Variants of a helical minibinder against a STAS domain protein

The starting design was a 71-residue minibinder that laid its first, third and fourth helices against a largely helical, hydrophobic face of the target, a STAS domain-containing protein from Actinomycetes. Nothing was measured in a laboratory: every structure and outcome here is a computer prediction.

Target sequence: MHVIVGTDRTRIVLSGEVDADLGPELQEATAEAEQRGLPIEVDAHHVTFMDSSGVAFLARLSIRSEHRVRLLRVPPTVRFLLEVTRIGELLDVVDDDDTAEPFEPVDSTTP

Starting binder sequence: SRRRAQARFRRLLERHYARNERIFRREHGPEAVASLAGRVAVALRALHNLFNKSPEGKRAYRDFVRALNAN

On the binder's first helix, Gln6 and Phe9 met the target's Phe80, while Leu13 and Tyr17 reached target Val84 and Thr85. The third helix ran from target Leu90 to Asp51, setting its Leu47 among target Ser52, Val55 and Thr85. The fourth covered target Phe49, Pro76, Thr77, Phe80 and Leu81. All mutations were made in the binder, each time on the best design so far, called the reference.

1. With valine in place of Leu47 and alanine in place of Tyr61, one would expect weaker binding than from the starting reference. The complex could not be modelled reliably. Tyr61 had lain against target Phe49 and Leu81 and hydrogen-bonded to the target backbone at Met50, so shrinking both residues probably removed useful packing.

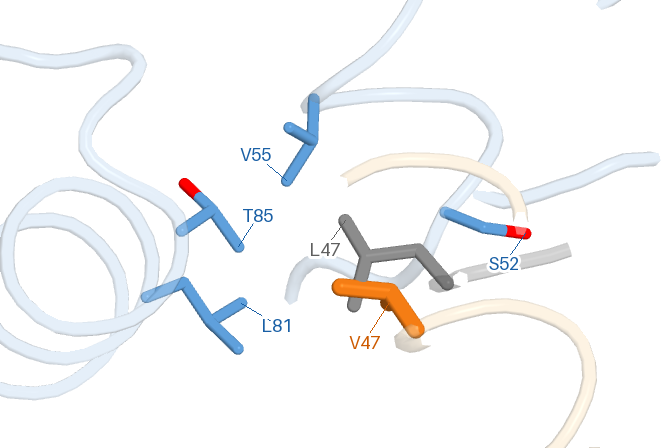
Valine in place of Leu47 by target Ser52, Val55, Leu81 and Thr85, with the old side chain gray, the new one orange and target residues blue. The close-ups each come from a single predicted structure, whose polar contacts are dashed; the description keeps to bonds found in a majority of the models.

2. Set against the reference, phenylalanine in place of Leu47 with lysine in place of Phe51 was predicted to be far worse. No dependable binding arrangement emerged. Lysine might have paired with target Asp51, but any such benefit was perhaps outweighed by forcing a ring into the space leucine had filled.

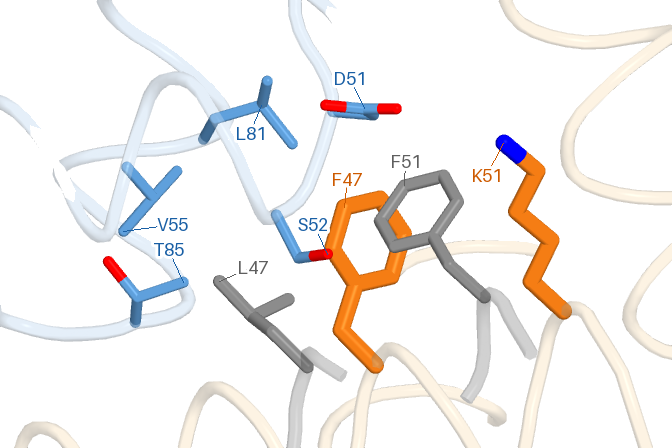
Phenylalanine in place of Leu47 and lysine in place of Phe51, near target Asp51, Ser52, Val55 and Thr85.

3. Putting isoleucine in place of Phe51 was expected to tighten binding, and this variant became the reference. The ring had rested on target Asp51, which isoleucine only grazed. Among other shifts, binder Arg10 gained a salt bridge to target Glu83, while binder Phe9 left target Leu81. A bulky ring may have been an awkward neighbour for a carboxylate that prefers water.

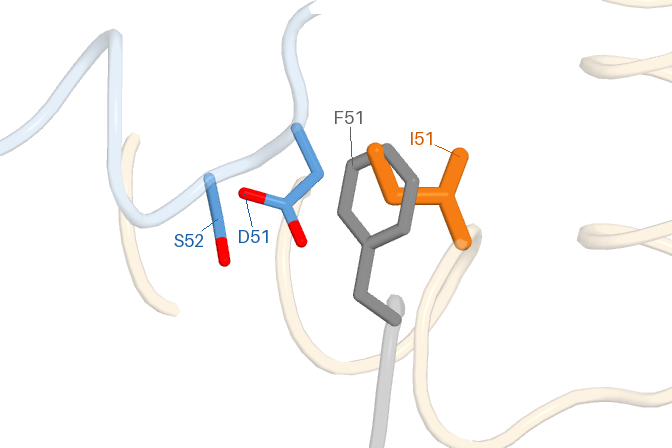
Isoleucine in place of Phe51, beside target Asp51 and Ser52.

4. With isoleucine in place of Leu44 and arginine in place of Tyr61, one would expect much weaker binding. The binder's placement became uncertain. Leu44 had covered target Val55 and Ala56, which a differently branched side chain might fit poorly, and arginine brought charge to a position that had faced the target's nonpolar Phe49 and Leu81.

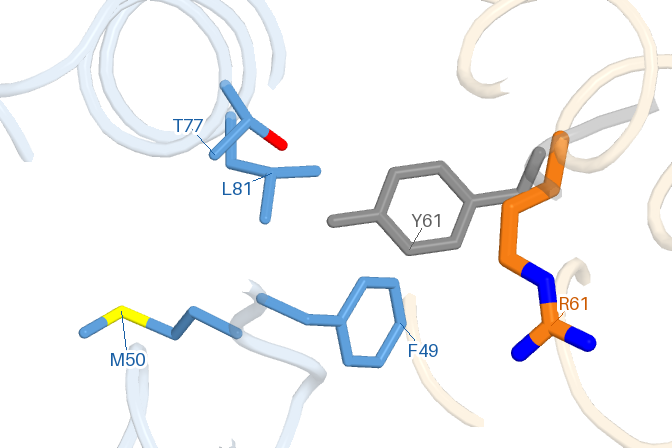
Arginine in place of Tyr61, with target Phe49, Met50, Thr77 and Leu81.

5. For proline in place of Leu47 with serine in place of Val65, the computed result was far worse than the reference. There was no trustworthy complex to inspect. Proline lacks the amide hydrogen a helix relies on and likely distorted the third helix, while serine offered less nonpolar surface to target Phe49 than valine had.

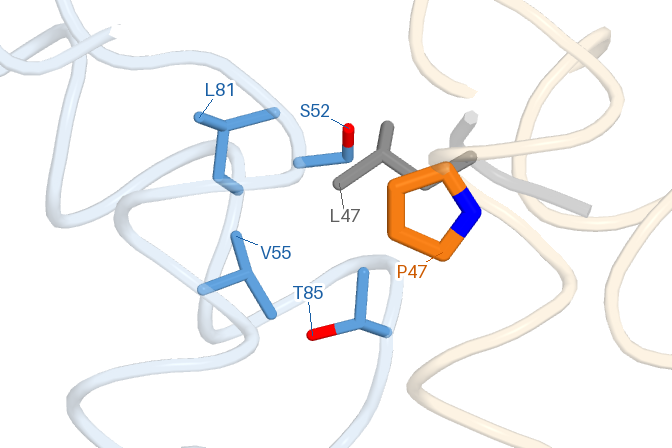
Proline in place of Leu47, with target Ser52, Val55, Leu81 and Thr85.

6. Introducing tyrosine in place of Leu13 was predicted to make binding much tighter, and the mutation was carried forward. Leucine had touched only target Val84, whereas tyrosine spanned Val84 and Thr85. Binder Tyr17 gave up target Thr85 and binder Arg39 lost its salt bridge to target Glu89, but the ring's broader coverage apparently mattered more.

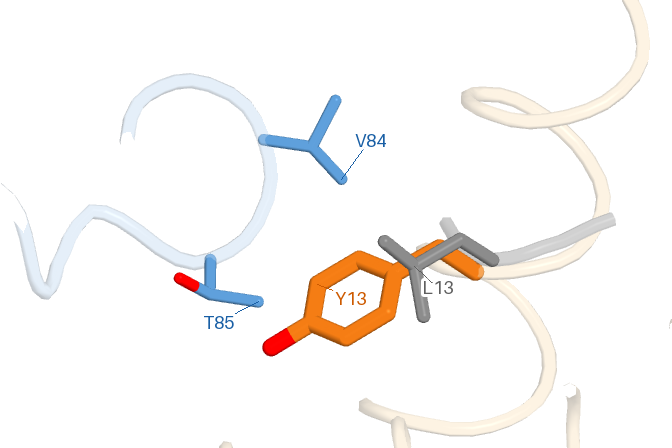
Tyrosine in place of Leu13, beside target Val84 and Thr85.

7. Given asparagine in place of Leu47 and serine in place of Val65, one would expect a looser hold on the target. Asparagine kept target Thr85 but lost Ser52 and Val55, and serine merely brushed target Thr77, where valine had rested. Both mutations traded hydrophobic surface for polar groups, which new contacts elsewhere seemingly did not offset.

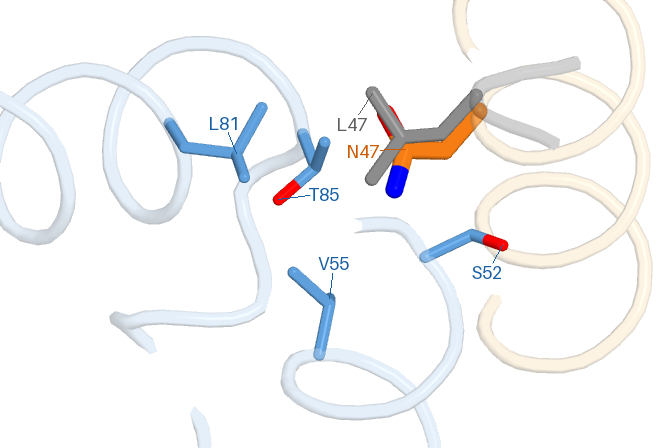
Asparagine in place of Leu47, with target Ser52, Val55, Leu81 and Thr85.

8. Histidine in place of Asn52, together with phenylalanine in place of Tyr61, was predicted to outdo the reference, and both were kept. Histidine hydrogen-bonded to target Asp51, which asparagine had scarcely reached. Phenylalanine gave up the bond to target Met50 but stayed against Phe49 and Leu81 of the target. The hydroxyl therefore looked dispensable, though the gain could not be assigned to either mutation.

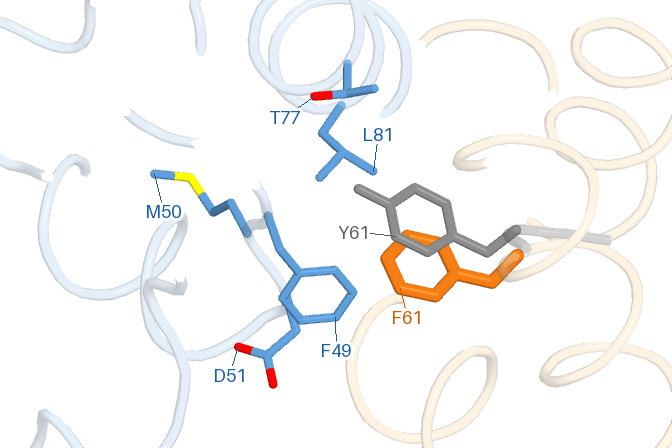
Phenylalanine in place of Tyr61, with target Phe49, Met50, Asp51 and Leu81.

9. Adding isoleucine in place of Val65 and tryptophan in place of Leu68 was expected to leave binding about the same, so the reference stood. Isoleucine reached target Thr77 as well as Phe49, and tryptophan covered target Pro76 and Thr77 as leucine had. Some packing on target Phe80 and Leu81 was lost, possibly cancelling any benefit of the extra bulk.

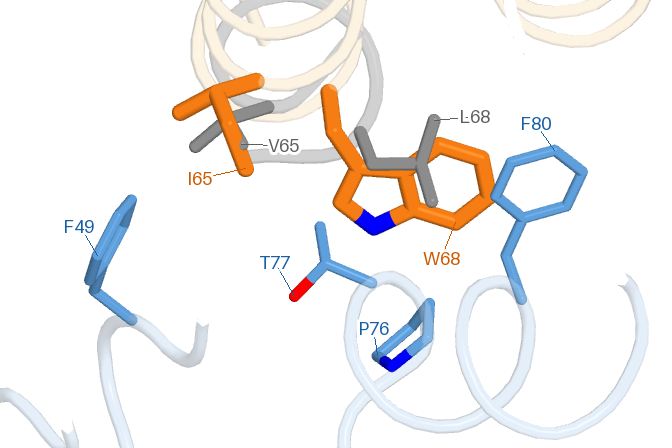
Tryptophan in place of Leu68 and isoleucine in place of Val65, with target Phe49, Pro76, Thr77 and Phe80.

10. With valine in place of both Leu47 and Ile51, one would expect far weaker binding. This variant could not be placed with any certainty. Shorter side chains may have fallen short of target Val55, Thr85 and Asp51, and valine is also a poorer helix former than leucine.

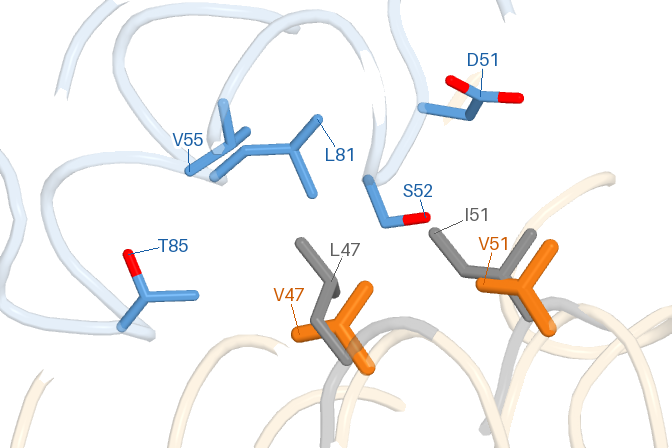
Valine in place of Leu47 and Ile51, laid onto the earlier design's pose near target Asp51, Ser52, Val55 and Thr85.

11. Compared with the reference, glycine in place of Ala43 was computed to be worse. The methyl group had lightly touched target Thr85 and Ile87; glycine made no lasting contact, and binder Arg10 slipped off target Val84. Since so little packing was at stake, a more flexible helix may have been part of the cost.

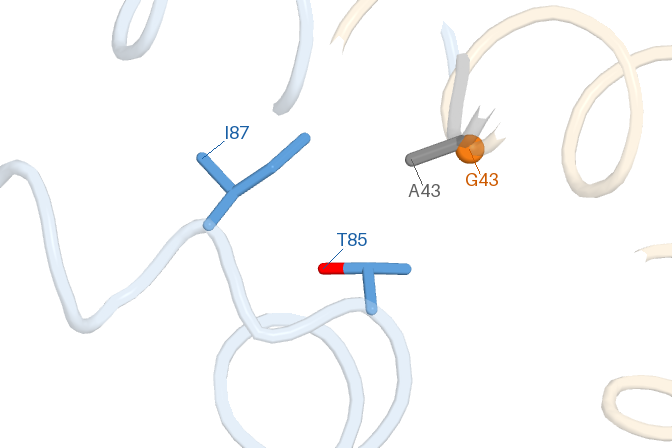
Glycine in place of Ala43, near target Thr85 and Ile87.

12. Putting glutamate in place of Ala41 and leucine in place of Phe64 was predicted to strengthen binding, and the pair entered the reference. Position 41 had no persistent target contact before or after. Leucine retained target Phe80 but dropped the ring's contacts with target Thr77 and Leu81. The contacts did not explain this gain.

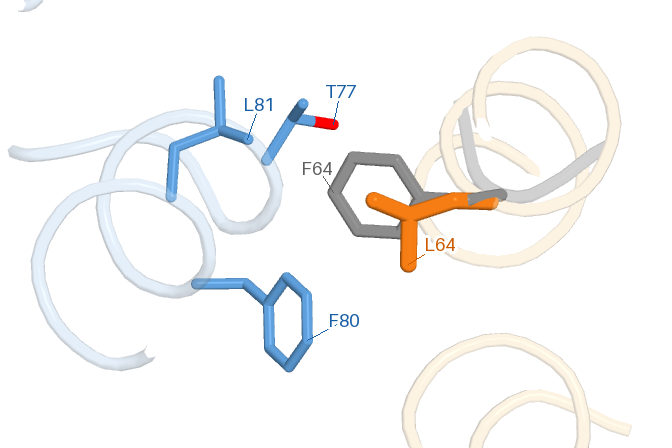
Leucine in place of Phe64, with target Thr77, Phe80 and Leu81.

13. With tryptophan in place of Tyr13, one would expect about equally tight binding, and tyrosine stayed. The indole covered target Val84 and Thr85 too, and added a hydrogen bond to the Val84 backbone. Either ring seemed sufficient, perhaps because the new bond merely replaced one to water.

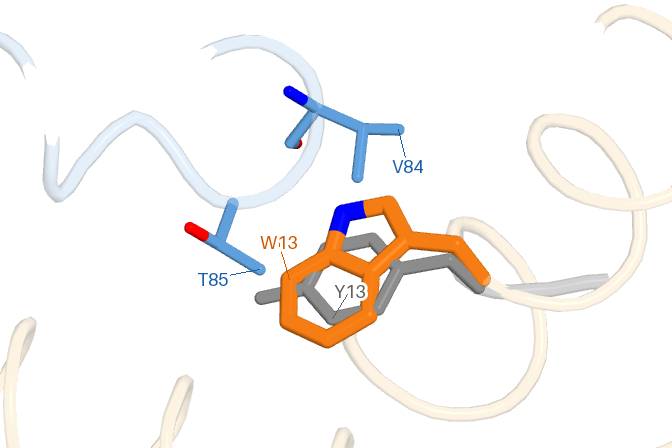
Tryptophan in place of Tyr13, beside target Val84 and Thr85.

14. Arginine in place of His48 was modelled as roughly equivalent to the reference and was not kept. Histidine had hydrogen-bonded to target Ser52, which arginine only skimmed, suggesting that this bond contributed little.

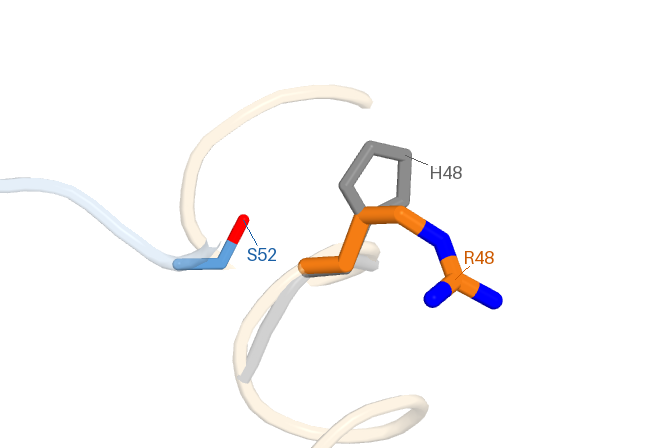
Arginine in place of His48, beside target Ser52.

15. Introducing arginine in place of Ile23 and aspartate in place of Ser54 was expected to make little difference, and the reference was unchanged. Neither position, on the first helix and in a loop respectively, engaged the target steadily in either form, which presumably left room for charge.

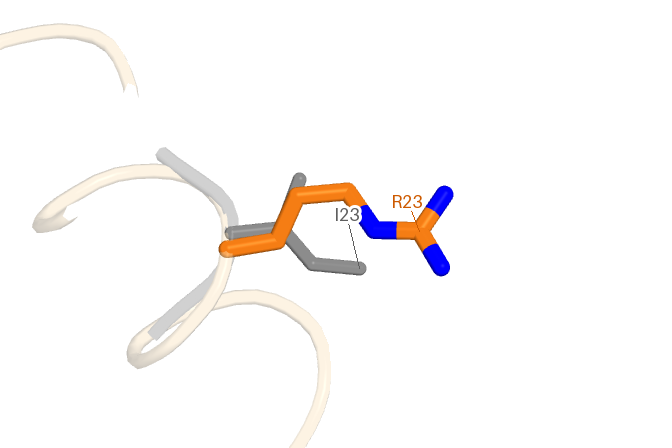
Arginine in place of Ile23, with no target residue close enough to draw.

16. Given aspartate in place of Leu47 and arginine in place of Leu64, one would expect binding to weaken greatly. No convincing complex was obtained. The leucines had lain against residues including target Val55 and Phe80, where burying charged groups would probably be costly.

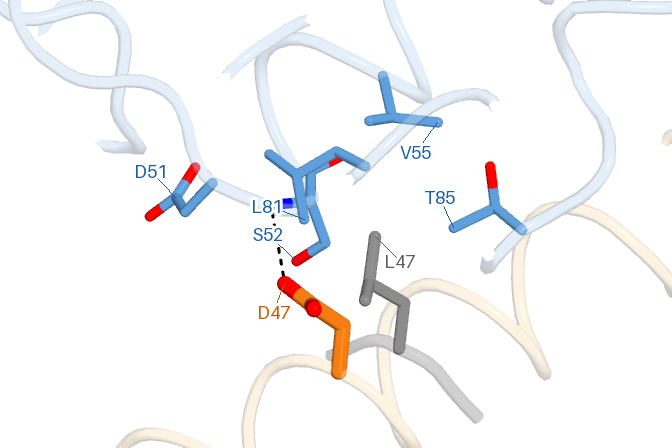
Aspartate in place of Leu47, with target Asp51, Ser52, Val55 and Thr85.

17. Methionine in place of Gln6 came out about level with the reference in the prediction, so glutamine remained. Both leaned on target Phe80, which seemed to accept a long, flexible neighbour whether polar or not.

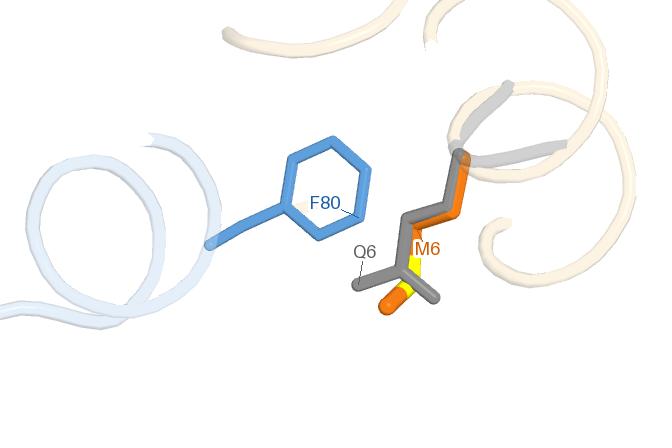
Methionine in place of Gln6, beside target Phe80.

18. Putting leucine in place of Tyr13 and proline in place of Val40 was predicted to weaken binding sharply. Leucine held target Val84 but lost Thr85, reversing the mutation of variant 6. Proline still met target Ile63 and also reached Leu90, yet may have strained its helix. New hydrogen bonds from binder Asn69 to target Thr48 and Thr77 evidently did not compensate.

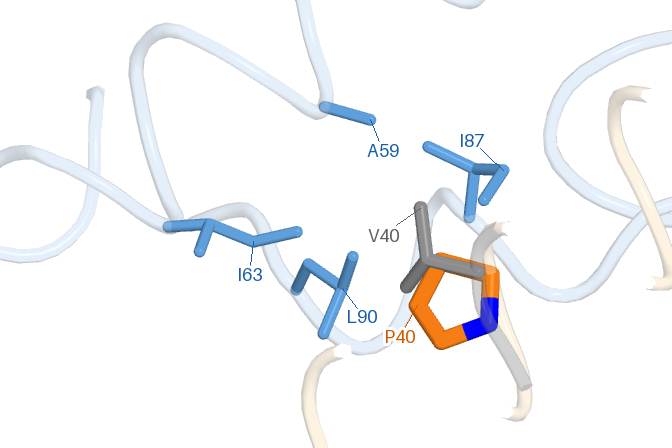
Proline in place of Val40, with target Ala59, Ile63, Ile87 and Leu90.

19. With tyrosine in place of both Gln6 and Phe9, one would expect much weaker binding than from the reference. Both tyrosines touched target Phe80, but position 9 lost target Leu81. Crowded rings or a hydroxyl in a nonpolar spot could have been responsible, though the contact change was small for so large an effect.

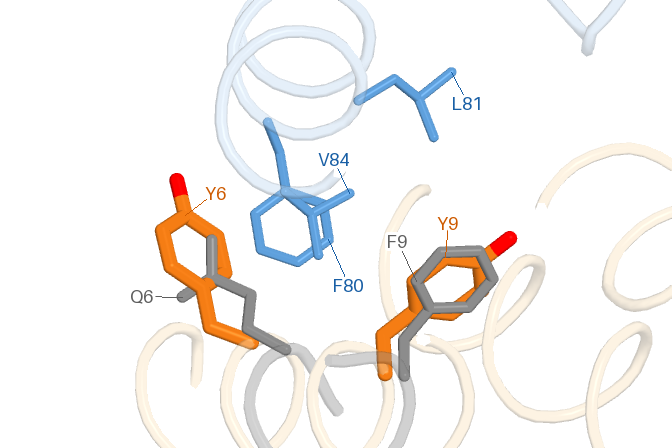
Tyrosine in place of Phe9 and Gln6, with target Phe80, Leu81 and Val84.

The best design overall was variant 12, predicted to bind far better than the start through a confidently modelled interface. Its accumulated changes were Tyr13, Glu41, Ile51, His52, Phe61 and Leu64.

Final binder sequence: SRRRAQARFRRLYERHYARNERIFRREHGPEAVASLAGRVEVALRALHNLIHKSPEGKRAFRDLVRALNAN

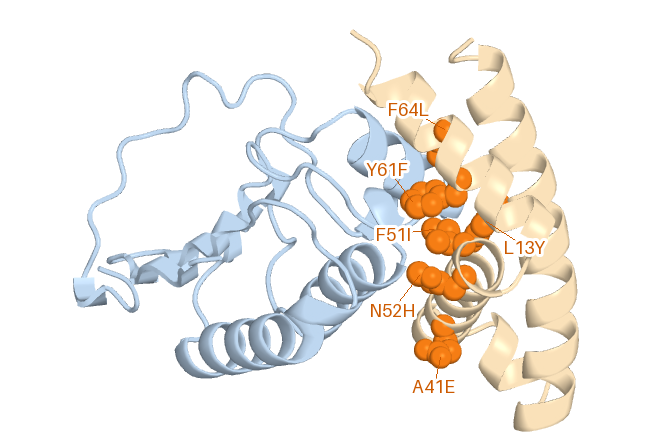
The final complex, with the target pale blue, the binder pale orange and side chains that differ from the start as orange spheres.

For this target, the predictions favored a mostly hydrophobic binder face on intact helices. The clearest single preferences were tyrosine or tryptophan at binder position 13, over target Val84 and Thr85; isoleucine over phenylalanine at 51; and alanine over glycine at 43. Leucine looked best at 47, against target Ser52, Val55 and Thr85: every replacement fared worse, although each came with another mutation. The favored face also set Phe61 against target Phe49 and Leu81, Phe9 and Leu64 around target Phe80, and Leu44 on target Val55 and Ala56. Binder His52 and Arg10 supplied polar partners for target Asp51 and Glu83.

Binder positions 6, 23, 48, 54, 65 and 68 allowed some change without predicted gain. On the evidence of paired mutations, the things to avoid were proline in the third helix, charge at 47, 61 or 64, small polar residues at 47 and 65, and tyrosines at 6 and 9 together.